# Side-chain replacements in a nanobody against ribonuclease VapC

The target was ribonuclease VapC from a Candidatus Woesearchaeota archaeon.

Target sequence: MESKICLDTDVVVNFLRGNKQEAEFIRSKEESADLAITYITLFELYYGAYKSSKKKDNVEAISNFLNRIKILNFTEESTRKAGELLAKLEKEGNIIEFRDLLIGTIALVDNYSMKTGNIKHFSKIDGLKILT

Starting nanobody, numbered sequentially rather than by an antibody scheme: QVQLVESGGGLVQAGGSLRLSCAASGFTYPIELVAWYRQAPGKEREWVAAIYVTINLPRYADSVKGRFTISRDNAKNTVYLQMNSLKPEDTAVYYCNVMVRTDNYGTIEYWGQGTQVTVSA

All structures and binding effects described here were computed, not measured.

## CDR2 and CDR3

The first variant was Y52R+N104T+T107D. In CDR2, Tyr52 had rested against target Ile95 and Phe98 and hydrogen-bonded to the Ile96 backbone. In CDR3, Asn104 had bonded to target Arg17, and Thr107 to target Asp100. With these replacements in place, the binder was predicted to fall far short of the starting design, which remained the template. It could not be placed reliably on the target. Repulsion between the new Asp107 and target Asp100 was one plausible cause.

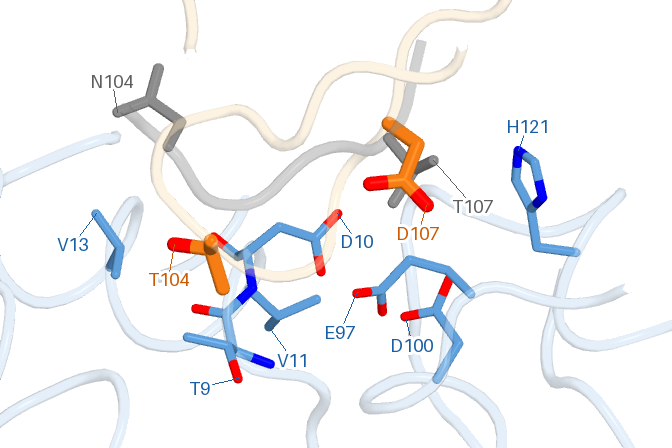
T107D and N104T laid onto the earlier pose, with old side chains gray, new ones orange and target residues, including Val13, Asp100 and His121, blue. The close-ups each come from a single predicted structure, whose polar contacts are dashed; the text counts only contacts that most of the models share.

Y52E+L57F+T107A again removed Tyr52 and Thr107, along with CDR2's Leu57, which had no lasting target contact. Computed against the template, the outcome was positive for binding, and this variant became the template. Glu52 hydrogen-bonded to the backbone of target Phe98, despite lying near the like-charged target Glu97, and Phe57 settled against Phe98. Ala107 kept the backbone bond to target Asn118 and the contact with His121. Pairing the phenylalanines may have buried more nonpolar surface.

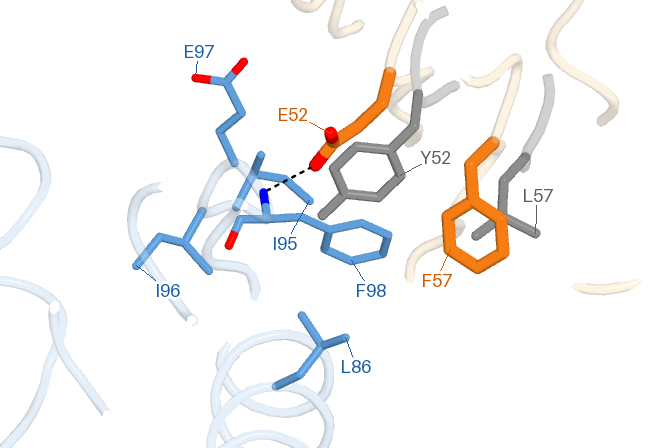
Y52E and L57F beside target Leu86, Ile95, Glu97 and Phe98.

M99Y+Y105H+G106R lay wholly in CDR3. Met99 had touched target Glu97 and His121, Tyr105 had lain against target Thr9 and Glu44, and Gly106 had only grazed target Asp10 and Asn118. Predicted binding stayed level, and the template was kept. Arg106 formed a salt bridge with target Asp10 and bonded to the Gly117 backbone, while His105 preserved the tyrosine's contacts. Tyr99 no longer reached target Glu97, and binder Glu109 lost its bond to target His121, so gains and losses may have cancelled.

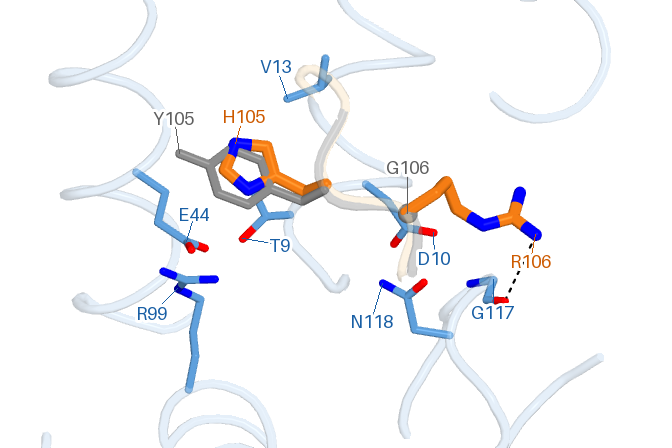
Y105H and G106R near target Thr9, Asp10, Glu44 and Gly117.

P58I+N104S+G106R put the same arginine in different company. Pro58 in CDR2 had made no steady contact, while Asn104 had touched target Val13 and bonded to Asn14. In the model, this variant appeared to outbind the template, and it was carried forward. Arg106 again paired with target Asp10, Ser104 stayed against target Val13, and binder Phe57 reached target Leu86. Ile58 found no partner. Placing a positive charge beside an acid probably helped, although the arginine was never tested alone.

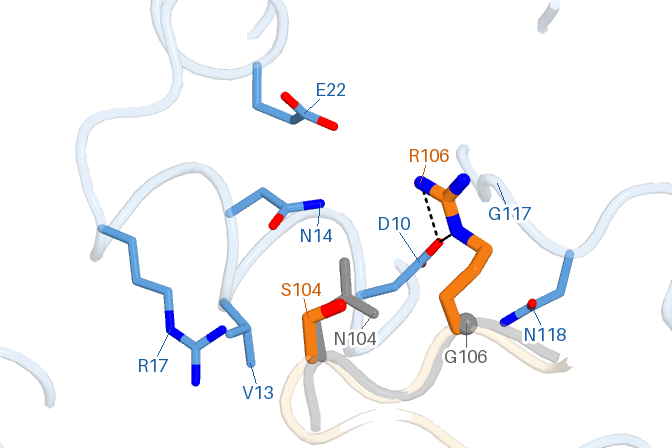
N104S and G106R with target Asp10, Val13, Asn14 and Gly117.

## CDR1 and the loops around target Glu97 and Glu44

In Y29D+E32S+T54P, only CDR1's Glu32 had a notable neighbour, the like-charged target Glu97. Tyr29 in CDR1 and Thr54 in CDR2 had lacked stable contacts. The computed outcome was flat for binding, leaving the template unchanged. Ser32 hydrogen-bonded to target Glu97, but binder Ile55 left target Phe98, and bonds to target Glu44 and His121 disappeared. These losses may have offset any relief of repulsion.

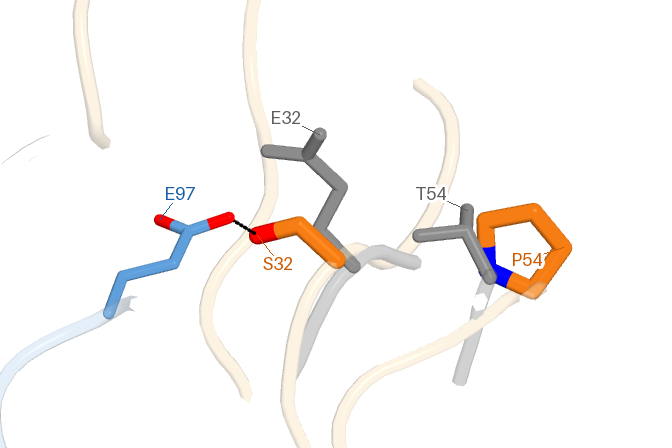
E32S and T54P, shown with target Glu97.

Next came L33V+R101L+Y105D. Leu33 in CDR1 had leaned on target Glu97, Arg101 in CDR3 had formed salt bridges with target Glu97 and Asp100, and Tyr105 had covered target Thr9 and Glu44. With these in place, predicted binding fell steeply, and the variant was dropped. No dependable pose emerged. Leucine could not replace the salt bridges, and Asp105 would have faced target Glu44, so a poor match to this acidic surface seemed likely.

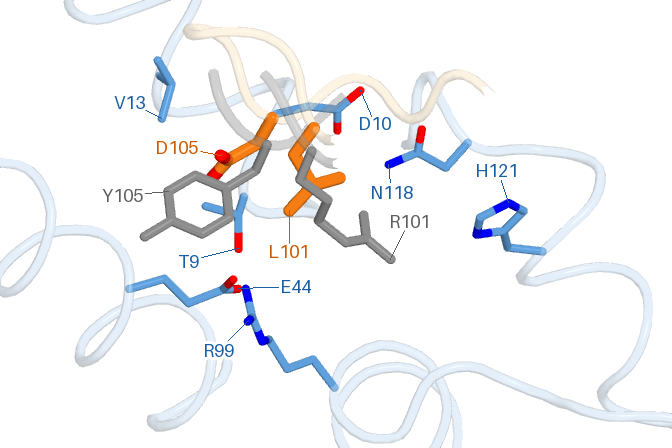
Y105D and R101L with target Thr9, Glu44, Arg99 and His121.

A50L+Y105N+R106Q changed CDR2's Ala50, which had touched target Ile95, together with the ring beside target Glu44 and the arginine paired with target Asp10. Computed against the template, the result was strongly negative for binding. Leu50 still touched target Ile95, but Asn105 no longer reached target Glu44, and Gln106 merely brushed the surface. Losing both ring and charge could explain the drop, as could crowding at position 50.

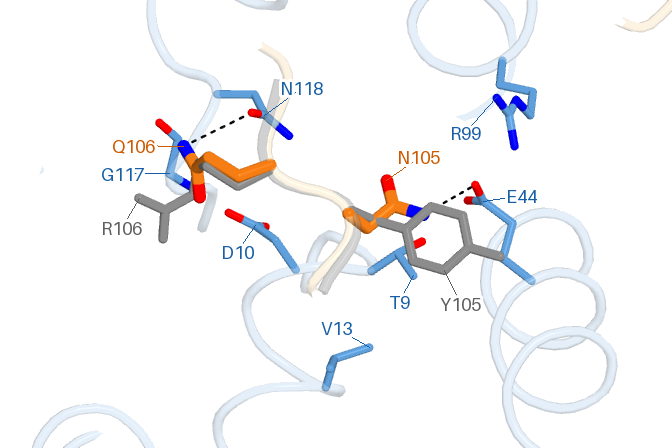
Y105N and R106Q near target Thr9, Asp10, Glu44 and Gly117.

E32R+S104R+Y105W replaced the glutamate near target Glu97, the serine on target Val13 and the tyrosine on target Thr9 and Glu44. The modelled binder appeared to match the template, which was retained. Arg32 gained a salt bridge with target Glu97, and Trp105 packed much as tyrosine had. Arg104 bonded to target Asn14 but approached target Arg17, where repulsion may have offset the gains.

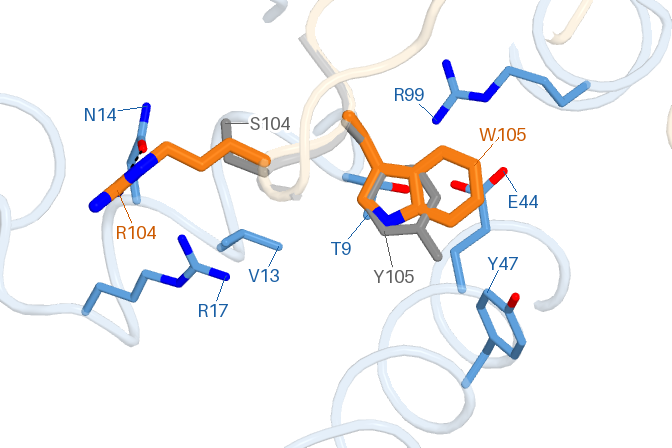
Y105W and S104R among target Thr9, Val13, Asn14, Arg17 and Glu44.

L33I+R101E+S104G reversed the charge of the residue bridging target Glu97 and Asp100, and also changed Leu33, on target Glu97, and Ser104, on target Val13. Predicted binding fell sharply. Glu101 found a salt bridge with target Arg99 but sat near target Glu44. Ile33 added contact with target Ile95, while Gly104 made almost none. The surroundings of position 101 were mostly acidic, which probably made the reversal a poor trade.

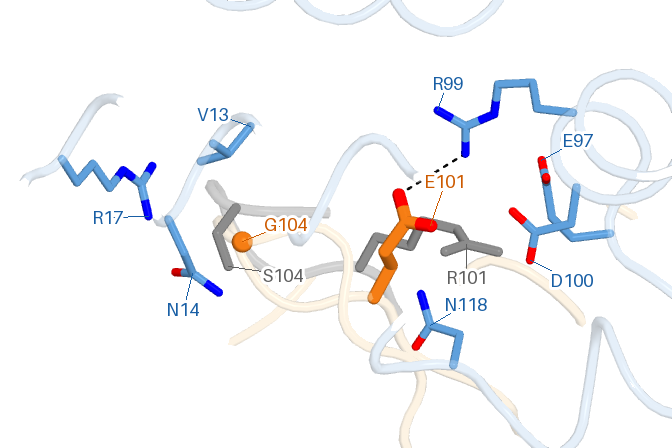
R101E and S104G with target Val13, Glu97, Arg99 and Asp100.

## CDR2 along target Leu86 to Phe98

A50I+E52R+F57Y altered Ala50, on target Ile95, Glu52, bonded to the target Phe98 backbone, and Phe57, on target Leu86. The binder was predicted to underperform the template by a wide margin. Ile50 stayed on target Ile95, Arg52 bonded to the target Ile96 backbone, and Tyr57 lost steady contact. Meanwhile binder Arg59 lost its own bond to Ile96, and Arg101 its bridge to target Glu97. The new arginine may have displaced its neighbours from their partners.

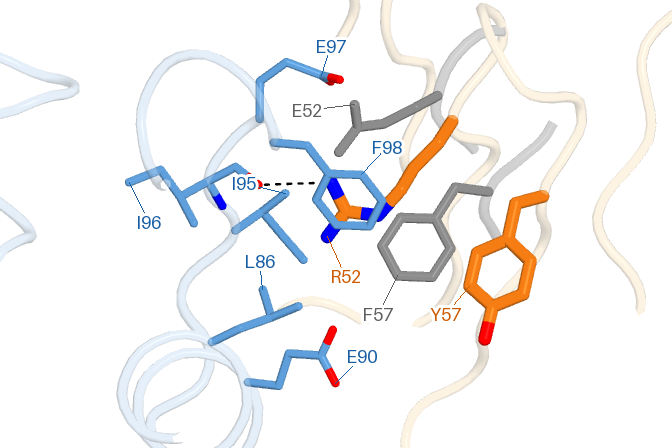
E52R and F57Y beside target Leu86, Ile96, Glu97 and Phe98.

E32N+R59L+R101A removed charged side chains from all three loops. Glu32 had lain near target Glu97, Arg59 had touched target Leu86 and Glu90 and bonded to the Ile96 backbone, and Arg101 had bridged target Glu97 and Asp100. The computed outcome was heavily negative for binding, with no trustworthy placement of the binder. Stripping arginines from an acidic site was the likely cause, though their shares could not be separated.

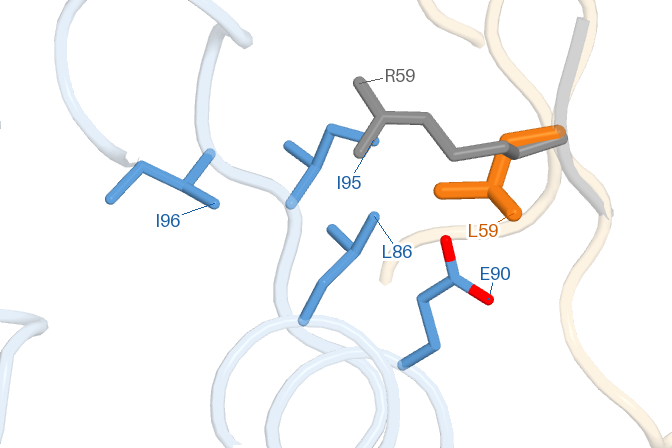
R59L laid onto the earlier pose, with target Leu86, Glu90, Ile95 and Ile96.

## CDR3 between target His121 and Arg17

E32S+M99I+E109D revisited Glu32, near target Glu97, and Met99, on target Glu97 and His121, and shortened CDR3's Glu109, which had bonded to that histidine. With these in place, predicted binding rose, and the variant became the template. Ser32 hydrogen-bonded to target Glu97, while Ile99 and Asp109 both held on to target His121. Binder Arg101 gained a bond to His121, and framework Trp47 gained contacts with target Gly93 and Asn94. Relief of repulsion may have contributed, but E32S had also appeared in a level variant, so its companions seemed to matter.

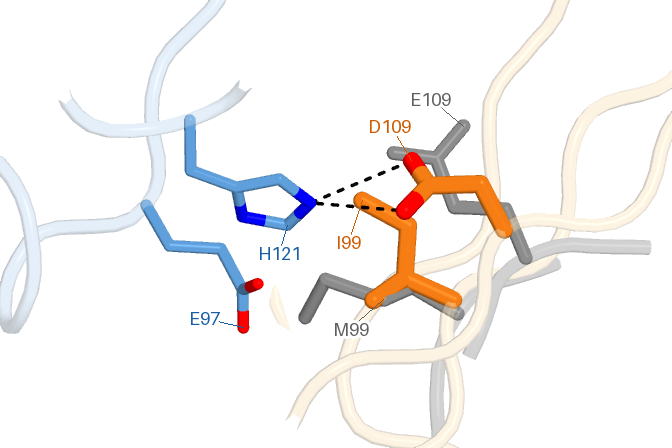
M99I and E109D with target Glu97 and His121.

D103E+S104V+D109I changed the CDR3 aspartate paired with target Arg17, the serine against target Asp10 and Val13, and the aspartate bonded to target His121. In the model, the binder appeared to underperform the new template. Glu103 and Val104 preserved their predecessors' contacts, but Ile109 scarcely reached target His121, and binder Arg101 also lost its bond there. Weaker polar contact with the histidine was the simplest explanation.

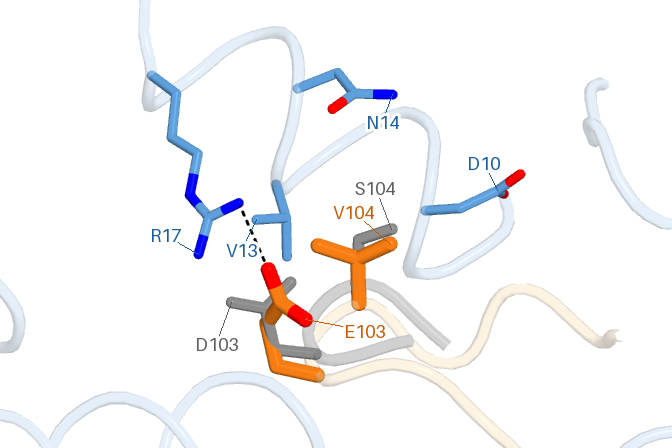
S104V and D103E near target Asp10, Val13, Asn14 and Arg17.

I99R+D103S+Y105M replaced Ile99, on target His121, Asp103, paired with target Arg17, and Tyr105, on target Thr9, Glu44 and Arg99. Computed against the template, the outcome was negative for binding. The binder's new Arg99 bridged to target Glu97, and Met105 kept the tyrosine's partners. However, Ser103 offered target Arg17 only a hydrogen bond, and binder Ala107 and Asp109 lost target His121. Those losses probably outweighed the added salt bridge.

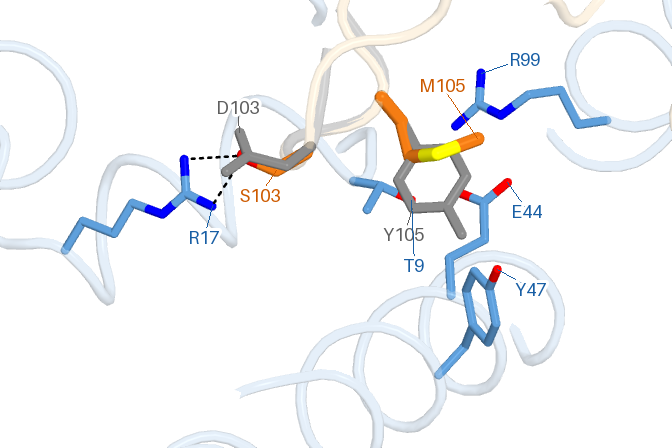
Y105M and D103S with target Thr9, Arg17, Glu44 and Arg99.

## The contacts at target Phe98, Gly117 and Asn118

In I55L+S104L+R106N, CDR2's Ile55 had touched target Phe98, Ser104 had shared a backbone-to-backbone bond with target Asp10, and Arg106 had bonded to the target Gly117 backbone. Predicted binding fell a long way. Leu55 lost steady contact, Leu104 lay on target Val13 and Arg17 without the backbone bond, and Asn106 bonded to target Asp10 instead of Gly117. Both loops may have fitted less closely.

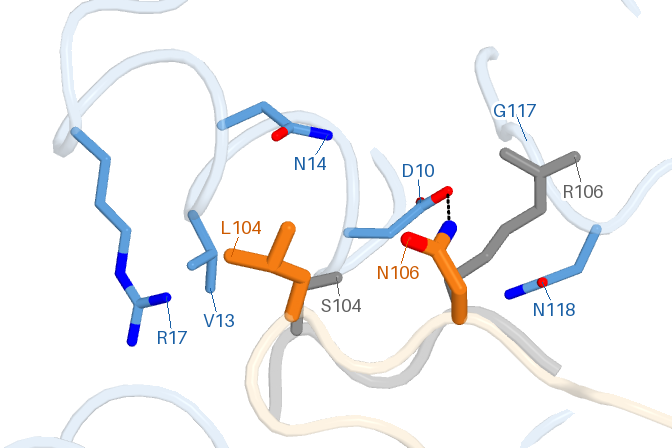
S104L and R106N near target Asp10, Val13, Arg17 and Gly117.

I55S+F57R+A107G exchanged Ile55 and Phe57, both against target Phe98, and Ala107, against target His121. The binder was predicted to trail the template badly. Neither Ser55 nor Arg57 held a stable contact, and Gly107 kept only the backbone bond to target Asn118. Polar side chains presumably made poor partners for the phenyl ring, and glycine had no methyl group to offer the histidine.

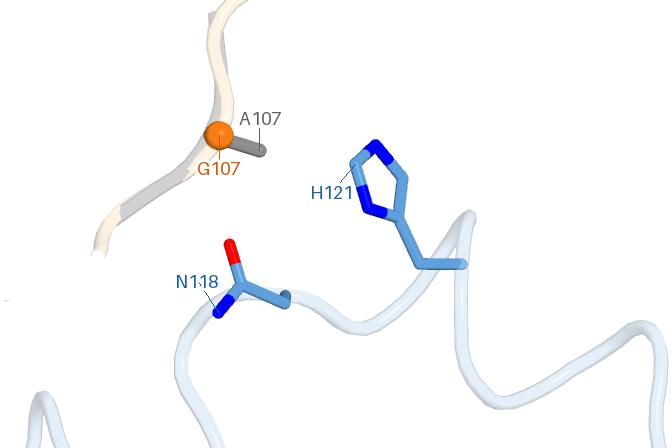
A107G beside target Asn118 and His121.

S32I+R106G+A107L replaced the serine bonded to target Glu97, the arginine on target Gly117 and the alanine by target Asn118 and His121. The computed result was strongly negative for binding, and the template stood. Ile32 touched target Glu97 without a hydrogen bond, and Gly106 hardly met the target. Leu107 added packing on target Asn118, but binder Arg101 lost its bridge to target Asp100, and CDR2 lost contacts with target Ile96 and Phe98. The bulkier leucine may have shifted the binder.

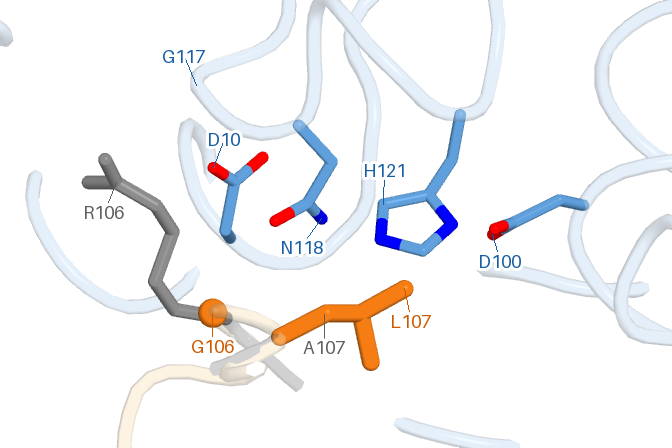
A107L and R106G with target Asp10, Asp100, Gly117, Asn118 and His121.

## The interface as a whole

The best design carried E32S+Y52E+L57F+P58I+M99I+N104S+G106R+T107A+E109D and was predicted to bind far better than the starting nanobody.

Final sequence: QVQLVESGGGLVQAGGSLRLSCAASGFTYPISLVAWYRQAPGKEREWVAAIEVTINFIRYADSVKGRFTISRDNAKNTVYLQMNSLKPEDTAVYYCNVIVRTDSYRAIDYWGQGTQVTVSA

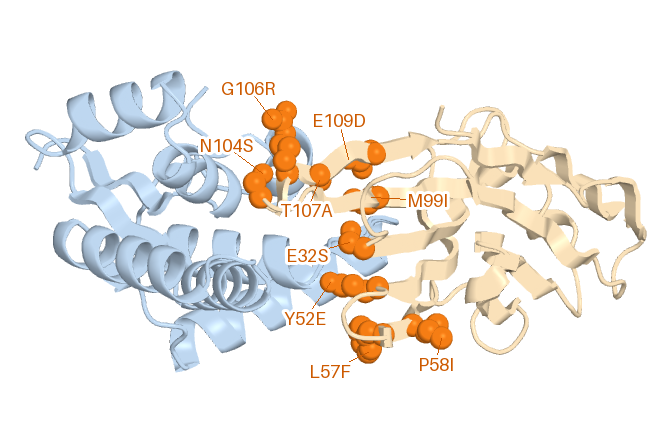
The final complex, with the target pale blue, the binder pale orange and side chains that differ from the start as orange spheres.

Because replacements always came in groups, preferences at single positions remained inferences. In CDR3, the predictions favored arginine at 101, facing target Glu97 and Asp100, and at 106, near target Asp10 and Gly117. They favored an aromatic ring at 105 against target Thr9 and Glu44, an acid at 103 for target Arg17, and serine at 104 beside target Val13. Around target His121, the preferred set was isoleucine at 99, a compact alanine at 107 and a hydrogen-bonding aspartate at 109.

Elsewhere, they favored nonpolar Ile55 and Phe57 on target Phe98, with Glu52 bonding to its backbone. Trp47 and a small Ala50 covered target Ile95, Arg59 engaged target Glu90 and Ile96, and a neutral, polar Ser32 suited target Glu97.

The predictions argued against removing Arg101, giving up the ring at 105, enlarging position 50, or placing arginine at 52 or polar side chains at 55 and 57. Variants with aspartate, glycine or leucine at 107 also fared poorly. A new salt bridge was not enough to improve predicted binding when it came with a like-charged neighbour or with lost contacts at target His121.